# Antibody variants against a DUF503 domain-containing protein

A tryptophan set in a loop, among polar neighbors, was the most distinctive residue of this site on the target, a DUF503 domain-containing protein from Bacillota. The binder was an antibody Fv. All structures and effects on binding described here came from computer prediction, not laboratory measurement.

Target sequence: MIVYAECEYFIPTAHSLKEKRAVLQRMLTRTKQKYNVSIAEIDHQNTWQRVRLGIVTIASSREAADRELTNALHYLASNPQWEELNIWRDYV

Starting design: VH: EVQLVESGGGLVQPGRSLRLSCTASGFTLSLTPMDWVRQAPGKGLEWVAEILPGEDEPHTEYAESVKGRFTISRDDSKSIVYLQMNSLRTEDTALYYCTRRSYTKVPDGDLYDMGVWGKGTTVTVSS VL: DIQMTQSPSSVSASVGDRVTITCRASQSVISYRNWYQQKPGKAPKLLIYKTSNLASGVPSRFSGSGSGTDFTLTISSLQPEDFASYFCQQYFRSKWTFGGGTKVEME

This is the structural model for those sequences.
Amino acid sequence: MIVYAECEYFIPTAHSLKEKRAVLQRMLTRTKQKYNVSIAEIDHQNTWQRVRLGIVTIASSREAADRELTNALHYLASNPQWEELNIWRDYV
Amino acid sequence: EVQLVESGGGLVQPGRSLRLSCTASGFTLSLTPMDWVRQAPGKGLEWVAEILPGEDEPHTEYAESVKGRFTISRDDSKSIVYLQMNSLRTEDTALYYCTRRSYTKVPDGDLYDMGVWGKGTTVTVSS
Amino acid sequence: DIQMTQSPSSVSASVGDRVTITCRASQSVISYRNWYQQKPGKAPKLLIYKTSNLASGVPSRFSGSGSGTDFTLTISSLQPEDFASYFCQQYFRSKWTFGGGTKVEME
Repeated sequence: MIVYAECEYFIPTAHSLKEKRAVLQRMLTRTKQKYNVSIAEIDHQNTWQRVRLGIVTIASSREAADRELTNALHYLASNPQWEELNIWRDYV
Repeated sequence: EVQLVESGGGLVQPGRSLRLSCTASGFTLSLTPMDWVRQAPGKGLEWVAEILPGEDEPHTEYAESVKGRFTISRDDSKSIVYLQMNSLRTEDTALYYCTRRSYTKVPDGDLYDMGVWGKGTTVTVSS
Repeated sequence: DIQMTQSPSSVSASVGDRVTITCRASQSVISYRNWYQQKPGKAPKLLIYKTSNLASGVPSRFSGSGSGTDFTLTISSLQPEDFASYFCQQYFRSKWTFGGGTKVEME
């Protein structure tokens, strides 16, 4: 079972692409290390203060996949350097 | 003191163009996302466009009703945000507001100014 | 695209009444959700940002909450200055959408 989400964040303190990418890369790396997910920036790559991520997981059941994805999304939301703007879920 | 002053509204015929200006003061425009929001007479609010901070080509987003006809832009050296409105239609008649949105994390209760709006400039598209 | 339904479209109320305004999104999403107040002839004023946070200078009688597809603005005890129009706003997939508005009128 495959579960997919998109999430968007605002980084109010990012005043360059370098500052944004430092925040983003750290979170992508840590999220992949902690959770069984594939995650990438899917839009806003050249925007200082916006991030749009695609995140996907697979598990033996929908409930297990959804739980893993939810845990990863909660971890992403815990980042004090950004504000959560939007989360959208889909089931593949 | 944070202020937004819109200008450039007027009466124009359908199919014509107008450019609105929003002059910003009291904050660093080059670091700030800005929006245009419109309100037709006696109607509710409609978001029109967003422009984010950026270098050469800042990210922009548009409402479907204006995509392809309107262009938002910024001149950070002059502290001005523009809305170029082409191929105007009667349904574009509205009061156009320039807005600044601030997203704040304030663990100690220190807040930046939130939700700054100008007074608007009126665009009337009529034969 | 998200459709936004704001209800009621108008309400007649008296000073001291509890007023609740609801916005419903057509899809269950987590999103950035704001509320604005607008008095006749004035620009909108931000009341609530990020679902439940009061903007600077907004009285504590205003509160916001959200659950699933629904989010609400509540005025716990209506005051004379609260007669106005109220608009919800939501961010979804790089776009902002306003609700249709609620006019709060004196009975």

Numbering ran sequentially along each chain, without an antibody numbering scheme. Binder residues are marked heavy or light, and all others belong to the target. Each round was compared with the baseline, the best design up to that point.

## Round 1: light Ser31→Gln and Arg93→Ile

Light Ser31→Gln with light Arg93→Ile was expected to weaken binding. The pair lengthened a polar side chain in CDR-L1 and removed a charge from CDR-L3. Neither the start nor the variant could be placed reliably on the target, so contacts offered no explanation.

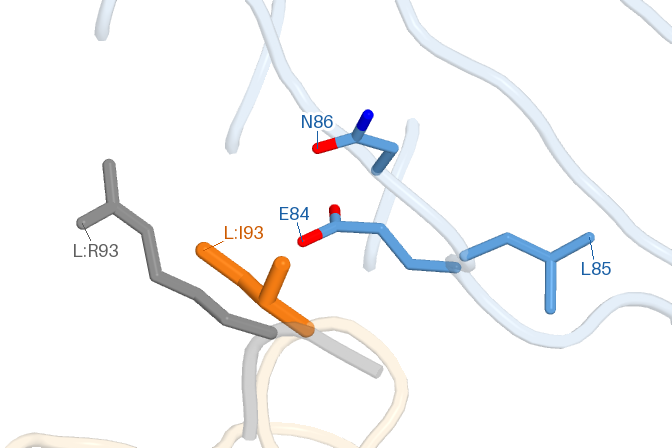
Light Arg93→Ile, with the old binder overlaid on the new pose, showing the old side chain in gray, the new in orange, and target Glu84, Leu85 and Asn86 in blue. Only one of the repeated predictions is pictured each time, with dashes for its possible hydrogen bonds; a bond that most other predictions lack is treated as absent in the text.

## Round 2: light Gln27→Trp and Arg93→Leu

For light Gln27→Trp with light Arg93→Leu, the predicted consequence was poorer binding. CDR-L1 and CDR-L3 both became more hydrophobic, but the binding geometry stayed uncertain and the start remained the baseline.

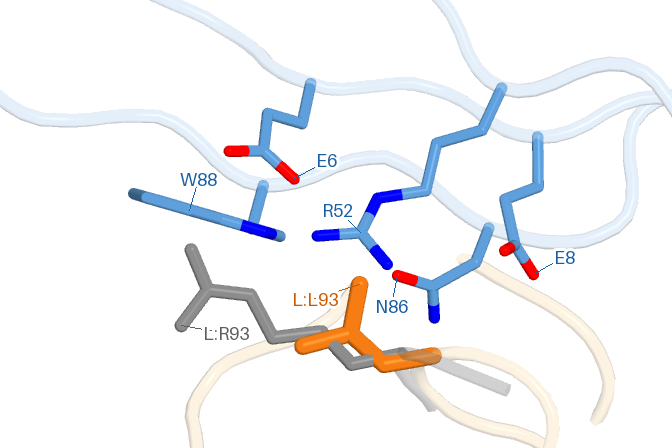
Light Arg93→Leu with target Glu6, Glu8, Arg52, Asn86 and Trp88.

## Round 3: heavy Glu55→Asp and light Phe92→His

Modeling suggested that heavy Glu55→Asp with light Phe92→His loosened binding. One mutation shortened an acid in CDR-H2, and the other made a CDR-L3 ring smaller and more polar. No dependable contacts emerged, and both were dropped.

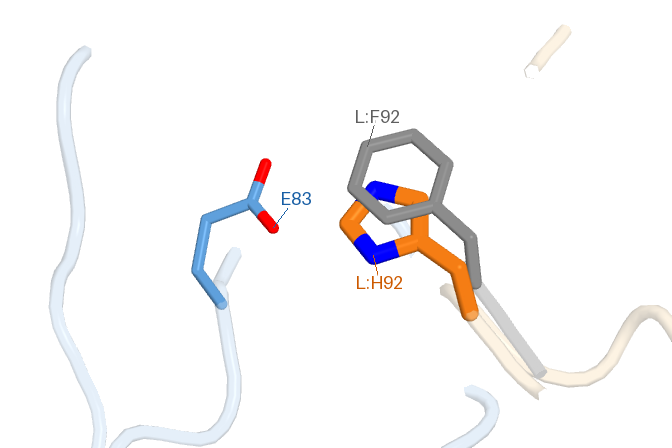
Light Phe92→His with target Glu83, the old binder overlaid on the new pose.

## Round 4: heavy Pro33→Ser and light Phe92→Gln

The variant with heavy Pro33→Ser and light Phe92→Gln lost predicted affinity and was set aside. Flexible polar residues replaced a rigid CDR-H1 proline and a CDR-L3 aromatic, but the complex was too uncertain to interpret.

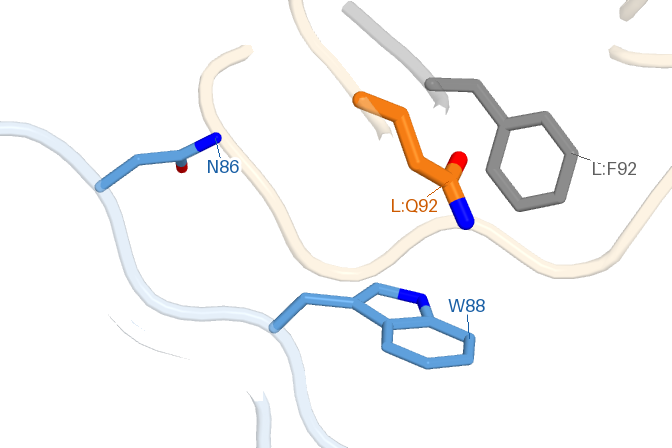
Light Phe92→Gln with target Asn86 and Trp88, the binders superimposed.

## Round 5: heavy Pro53→Ile and Lys105→Thr

The mutant carrying heavy Pro53→Ile and Lys105→Thr was predicted to bind less avidly than the baseline. It gave up a backbone constraint in CDR-H2 and a charge in CDR-H3 without settling on the target. Neither mutation was kept.

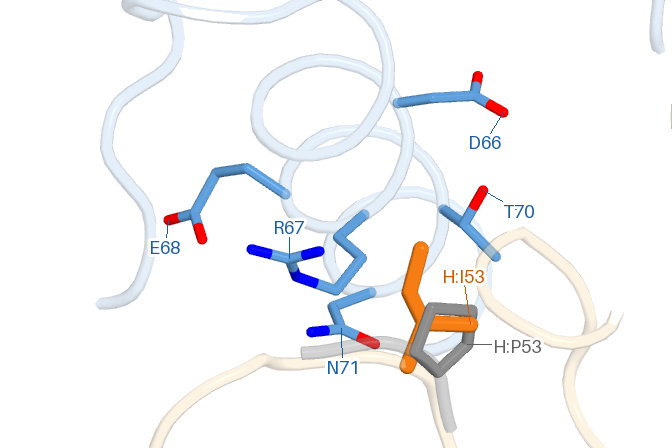
Heavy Pro53→Ile with target Asp66, Arg67, Glu68, Thr70 and Asn71, the binders superimposed.

## Round 6: light Ile30→Leu

Light Ile30→Leu was expected to weaken binding. It only moved a branch point in a CDR-L1 side chain, and with the placement unresolved, the reason was unclear. Isoleucine stayed.

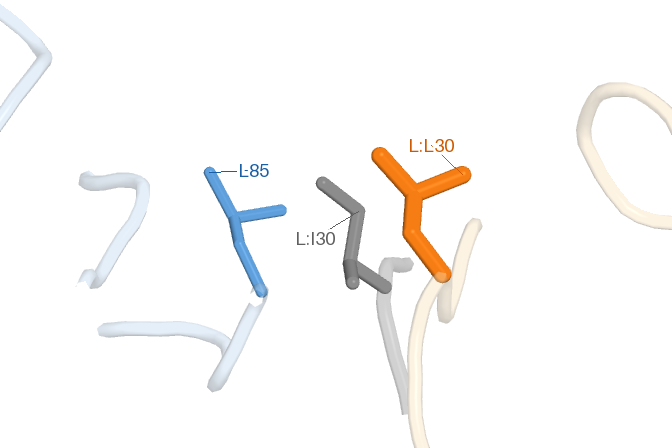
Light Ile30→Leu with target Leu85, the binders superimposed.

## Round 7: heavy Pro53→Ile

For heavy Pro53→Ile alone, the computed result was worse binding, so the start remained the baseline. Proline may have helped shape CDR-H2, which would also fit round 5, though no trustworthy complex supported that inference.

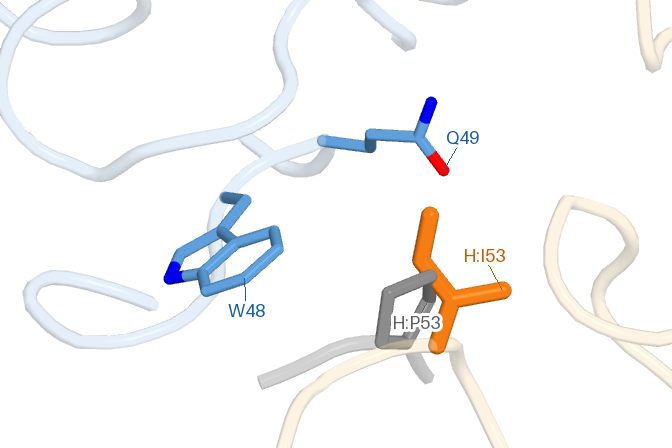
Heavy Pro53→Ile with target Trp48 and Gln49.

## Round 8: heavy Glu55→Met and light Arg93→Met

Modeling suggested that heavy Glu55→Met with light Arg93→Met loosened binding. Neutral side chains replaced charges in CDR-H2 and CDR-L3, and the interface again remained undefined. Both mutations were discarded.

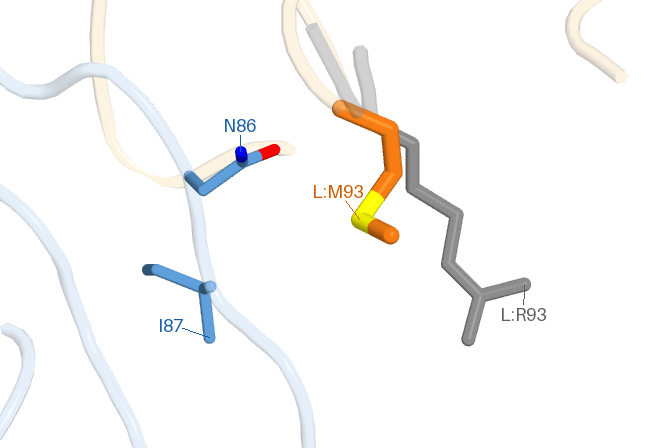
Light Arg93→Met with target Asn86 and Ile87, the binders superimposed.

## Round 9: heavy Arg101→Leu

The heavy Arg101→Leu variant gained greatly in predicted affinity and became the baseline. The antibody now took up a well-defined position, yet the new CDR-H3 leucine made no consistent contact with the target, so direct contacts did not explain the gain. Removing a positive charge may have eased repulsion from target Arg50, or leucine may have favored a more suitable loop shape.

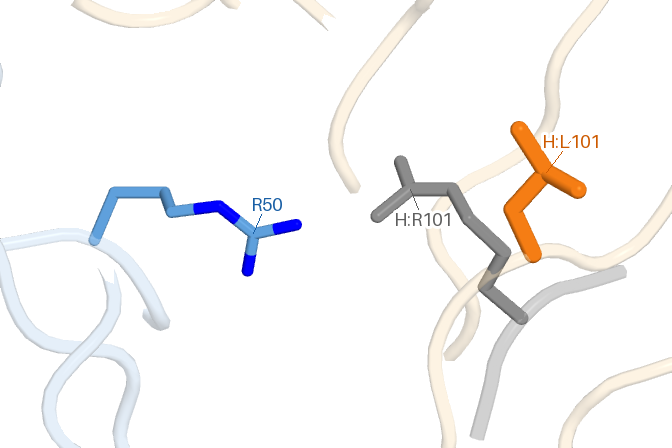
Heavy Arg101→Leu with target Arg50.

## Round 10: heavy Leu52→Tyr and light Tyr91→Leu

The mutant with heavy Leu52→Tyr and light Tyr91→Leu was predicted to bind far less avidly and was dropped. In CDR-H2, tyrosine lay against Thr47 and Arg50 as leucine had, and added a hydrogen bond to Arg50. In CDR-L3, leucine kept the contact with Leu85 and gained a backbone hydrogen bond to Asn86, but lost the packing against Glu8.

Elsewhere, hydrogen bonds disappeared between heavy Tyr103 and Glu83 and between the backbones of heavy Lys105 and Pro12. Light Arg93 traded a backbone hydrogen bond to Glu8 for a salt bridge with Glu6. A poorer fit around Glu8 was a plausible cause, although either mutation could have been responsible.

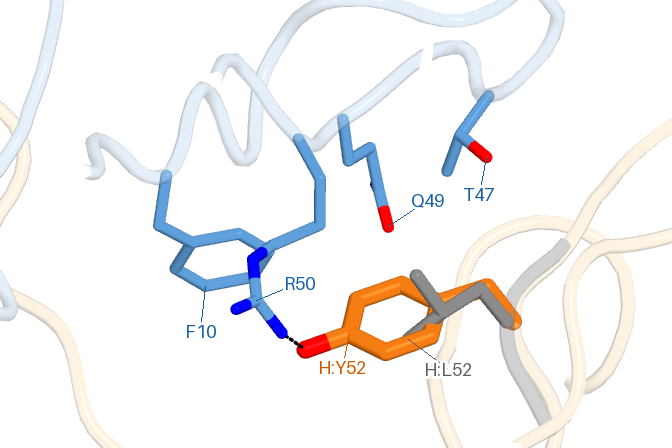
Heavy Leu52→Tyr with target Phe10, Thr47, Gln49 and Arg50.

## Round 11: heavy Leu31→Ile and Tyr112→Ile

Heavy Leu31→Ile with heavy Tyr112→Ile was expected to improve binding greatly, and both entered the baseline. In CDR-H1, isoleucine preserved the packing against His15 and the backbone hydrogen bond to Gln49. In CDR-H3, where the tyrosine had made no lasting contact, heavy Ile112 nestled against Phe10 and Glu83.

Heavy Pro33 also reached Phe10, and heavy Asp110 met Glu83 despite their shared negative charge. Heavy Tyr103 let go of Glu83, and heavy Lys105 lost its backbone bond to Pro12. Better hydrophobic cover of Phe10 probably helped, but neither mutation was tested alone.

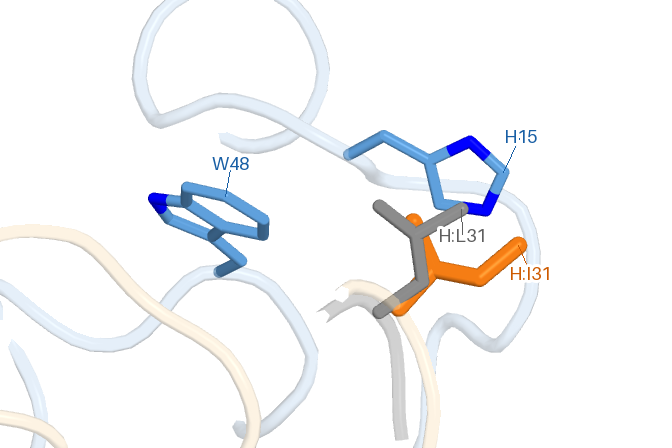
Heavy Leu31→Ile with target His15 and Trp48.

## Round 12: heavy Tyr103→Ser and Gly109→Ala

For heavy Tyr103→Ser with heavy Gly109→Ala, both in CDR-H3, the predicted consequence was much worse binding. The tyrosine had rested against Phe10 and Pro12, which serine only grazed, and alanine lost the glycine's faint contact with Glu83. Heavy Asp110 and Ile112 both lost their packing against Glu83, and the latter also left Phe10.

A new hydrogen bond from heavy Ser102 to Arg50 and a salt bridge from light Arg93 to Glu6 did not compensate. The pair may have uncovered the hydrophobic patch or distorted the loop, and the baseline stood.

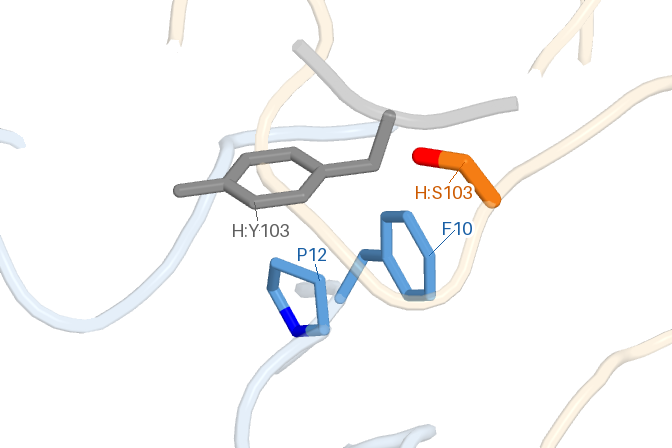
Heavy Tyr103→Ser with target Phe10 and Pro12.

## Round 13: light Ser31→Tyr and Arg93→Tyr

The modeled complex suggested that light Ser31→Tyr with light Arg93→Tyr loosened binding sharply. The CDR-L1 serine had hydrogen-bonded to Asn86, whereas tyrosine merely brushed Leu85 and Asn86. In CDR-L3, tyrosine replaced a like-charge approach to Arg52 with packing, stayed against Trp88 and hydrogen-bonded to Glu6, but the backbone hydrogen bond to Asn86 was lost.

Light Phe92 gained contact with Asn86, while heavy Pro33 left Phe10. The hydrogen bonds to Asn86 may have mattered more than relief of the repulsion. Neither mutation was retained.

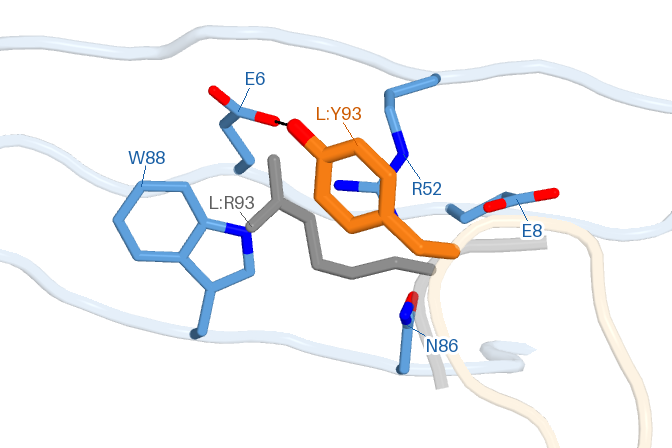
Light Arg93→Tyr with target Glu6, Glu8, Arg52, Asn86 and Trp88.

## Round 14: heavy Gly54→Lys and light Tyr32→Asn

The variant with heavy Gly54→Lys and light Tyr32→Asn lost much of its predicted affinity, leaving the baseline unchanged. In CDR-H2, glycine had skimmed Trp48, while lysine lay against Asn46 and Thr47. In CDR-L1, asparagine still contacted Leu85 but lacked the tyrosine's backbone-to-backbone hydrogen bond with it, and its packing against Glu83.

Heavy Pro53 and Glu55 gained hydrogen bonds to the backbones of target Trp48 and Leu17, respectively, and heavy Tyr103 reached Glu83. However, heavy Pro53 left Gln49, heavy His59 lost its packing against Thr47, and light Arg93 lost its backbone bond to Asn86. A looser hold on the Glu83–Asn86 strand was one possible cause, though the lysine could also have contributed.

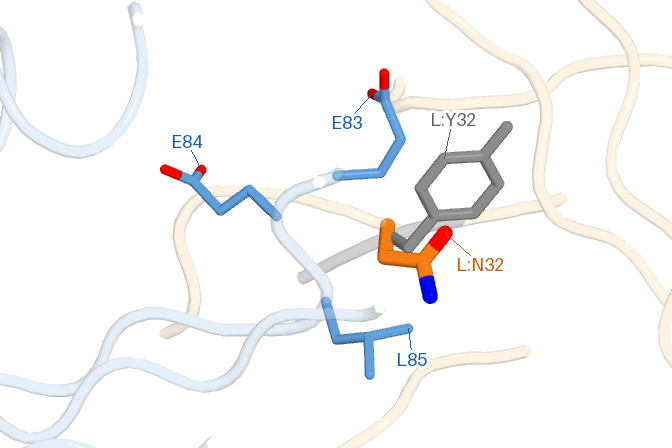
Light Tyr32→Asn with target Glu83, Glu84 and Leu85.

## Round 15: heavy Asp56→Pro and Asp110→Trp

The mutant carrying heavy Asp56→Pro and Asp110→Trp was predicted to bind more avidly and became the baseline. In CDR-H2, proline settled against Asn46, where aspartate had found no regular partner. In CDR-H3, tryptophan kept the packing and backbone hydrogen bond with Glu83, removed the like-charge pairing, and extended to Pro12 and Thr13.

Heavy Pro33 took over contact with Gln49 from heavy Pro53, and the hydrogen bonds to the Trp48 and Leu17 backbones seen in round 14 reappeared. Less repulsion, broader packing and a stiffer CDR-H2 could all have helped, but the mutations were not separated.

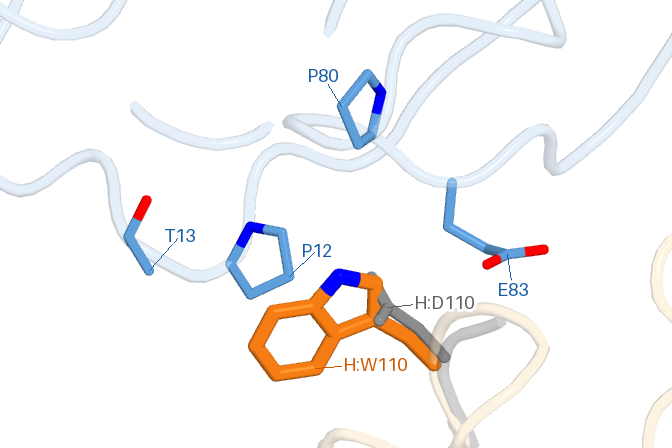
Heavy Asp110→Trp with target Pro12, Thr13, Pro80 and Glu83.

## Heavy Leu31→Ile, Asp56→Pro, Arg101→Leu, Asp110→Trp and Tyr112→Ile combined

The round 15 design ranked best overall, with a confidently modeled interface and far better predicted binding than the start. It carried these five heavy-chain mutations and an unchanged light chain.

Final design: VH: EVQLVESGGGLVQPGRSLRLSCTASGFTLSITPMDWVRQAPGKGLEWVAEILPGEPEPHTEYAESVKGRFTISRDDSKSIVYLQMNSLRTEDTALYYCTRLSYTKVPDGWLIDMGVWGKGTTVTVSS VL: DIQMTQSPSSVSASVGDRVTITCRASQSVISYRNWYQQKPGKAPKLLIYKTSNLASGVPSRFSGSGSGTDFTLTISSLQPEDFASYFCQQYFRSKWTFGGGTKVEME

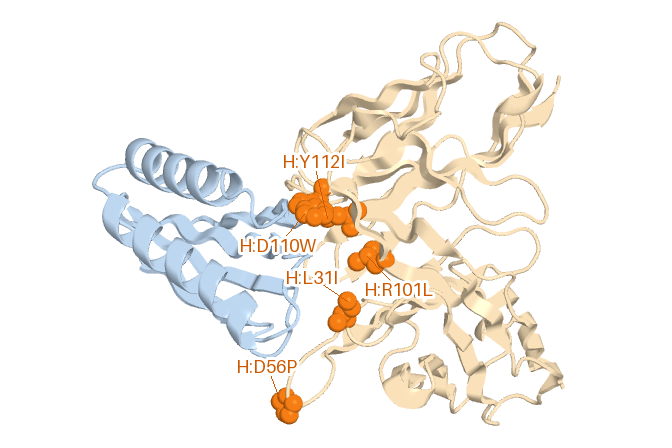
The whole final complex, with the target in pale blue, the binder in pale orange and side chains that differ from the start as orange spheres.

## What the predictions favored against this target

Around target Phe10 and Pro12, the predictions favored hydrophobic and aromatic cover, supplied by heavy Pro33, Tyr103, Trp110 and Ile112. At heavy position 101, they strongly preferred leucine to arginine, even without steady contact.

Along the strand from Glu83 to Trp88, they favored backbone hydrogen bonds from light Ile30, Tyr32 and Arg93, a small polar residue at light 31, and aromatics at light 32, 91 and 92. Opposite charges paired light Lys50 with Glu83 and heavy Glu50 with Arg50, although neither binder position was varied. Light Tyr91 and Ser94 offered hydrogen bonds to target Glu8.

The loop around Trp48 was met by CDR-H2, with rigid prolines at heavy 53 and 56, an aliphatic side chain at heavy 52, and hydrogen bonds from heavy Glu55 and His59.

The predictions argued against an acid at heavy 110 beside Glu83, bulk at light 31, and smaller replacements for the tyrosines at heavy 103, light 32 and light 91. Every variant replacing light Arg93 also fared worse, despite that residue's nearness to target Arg52. These cautions all came from paired mutations, so each remained an inference.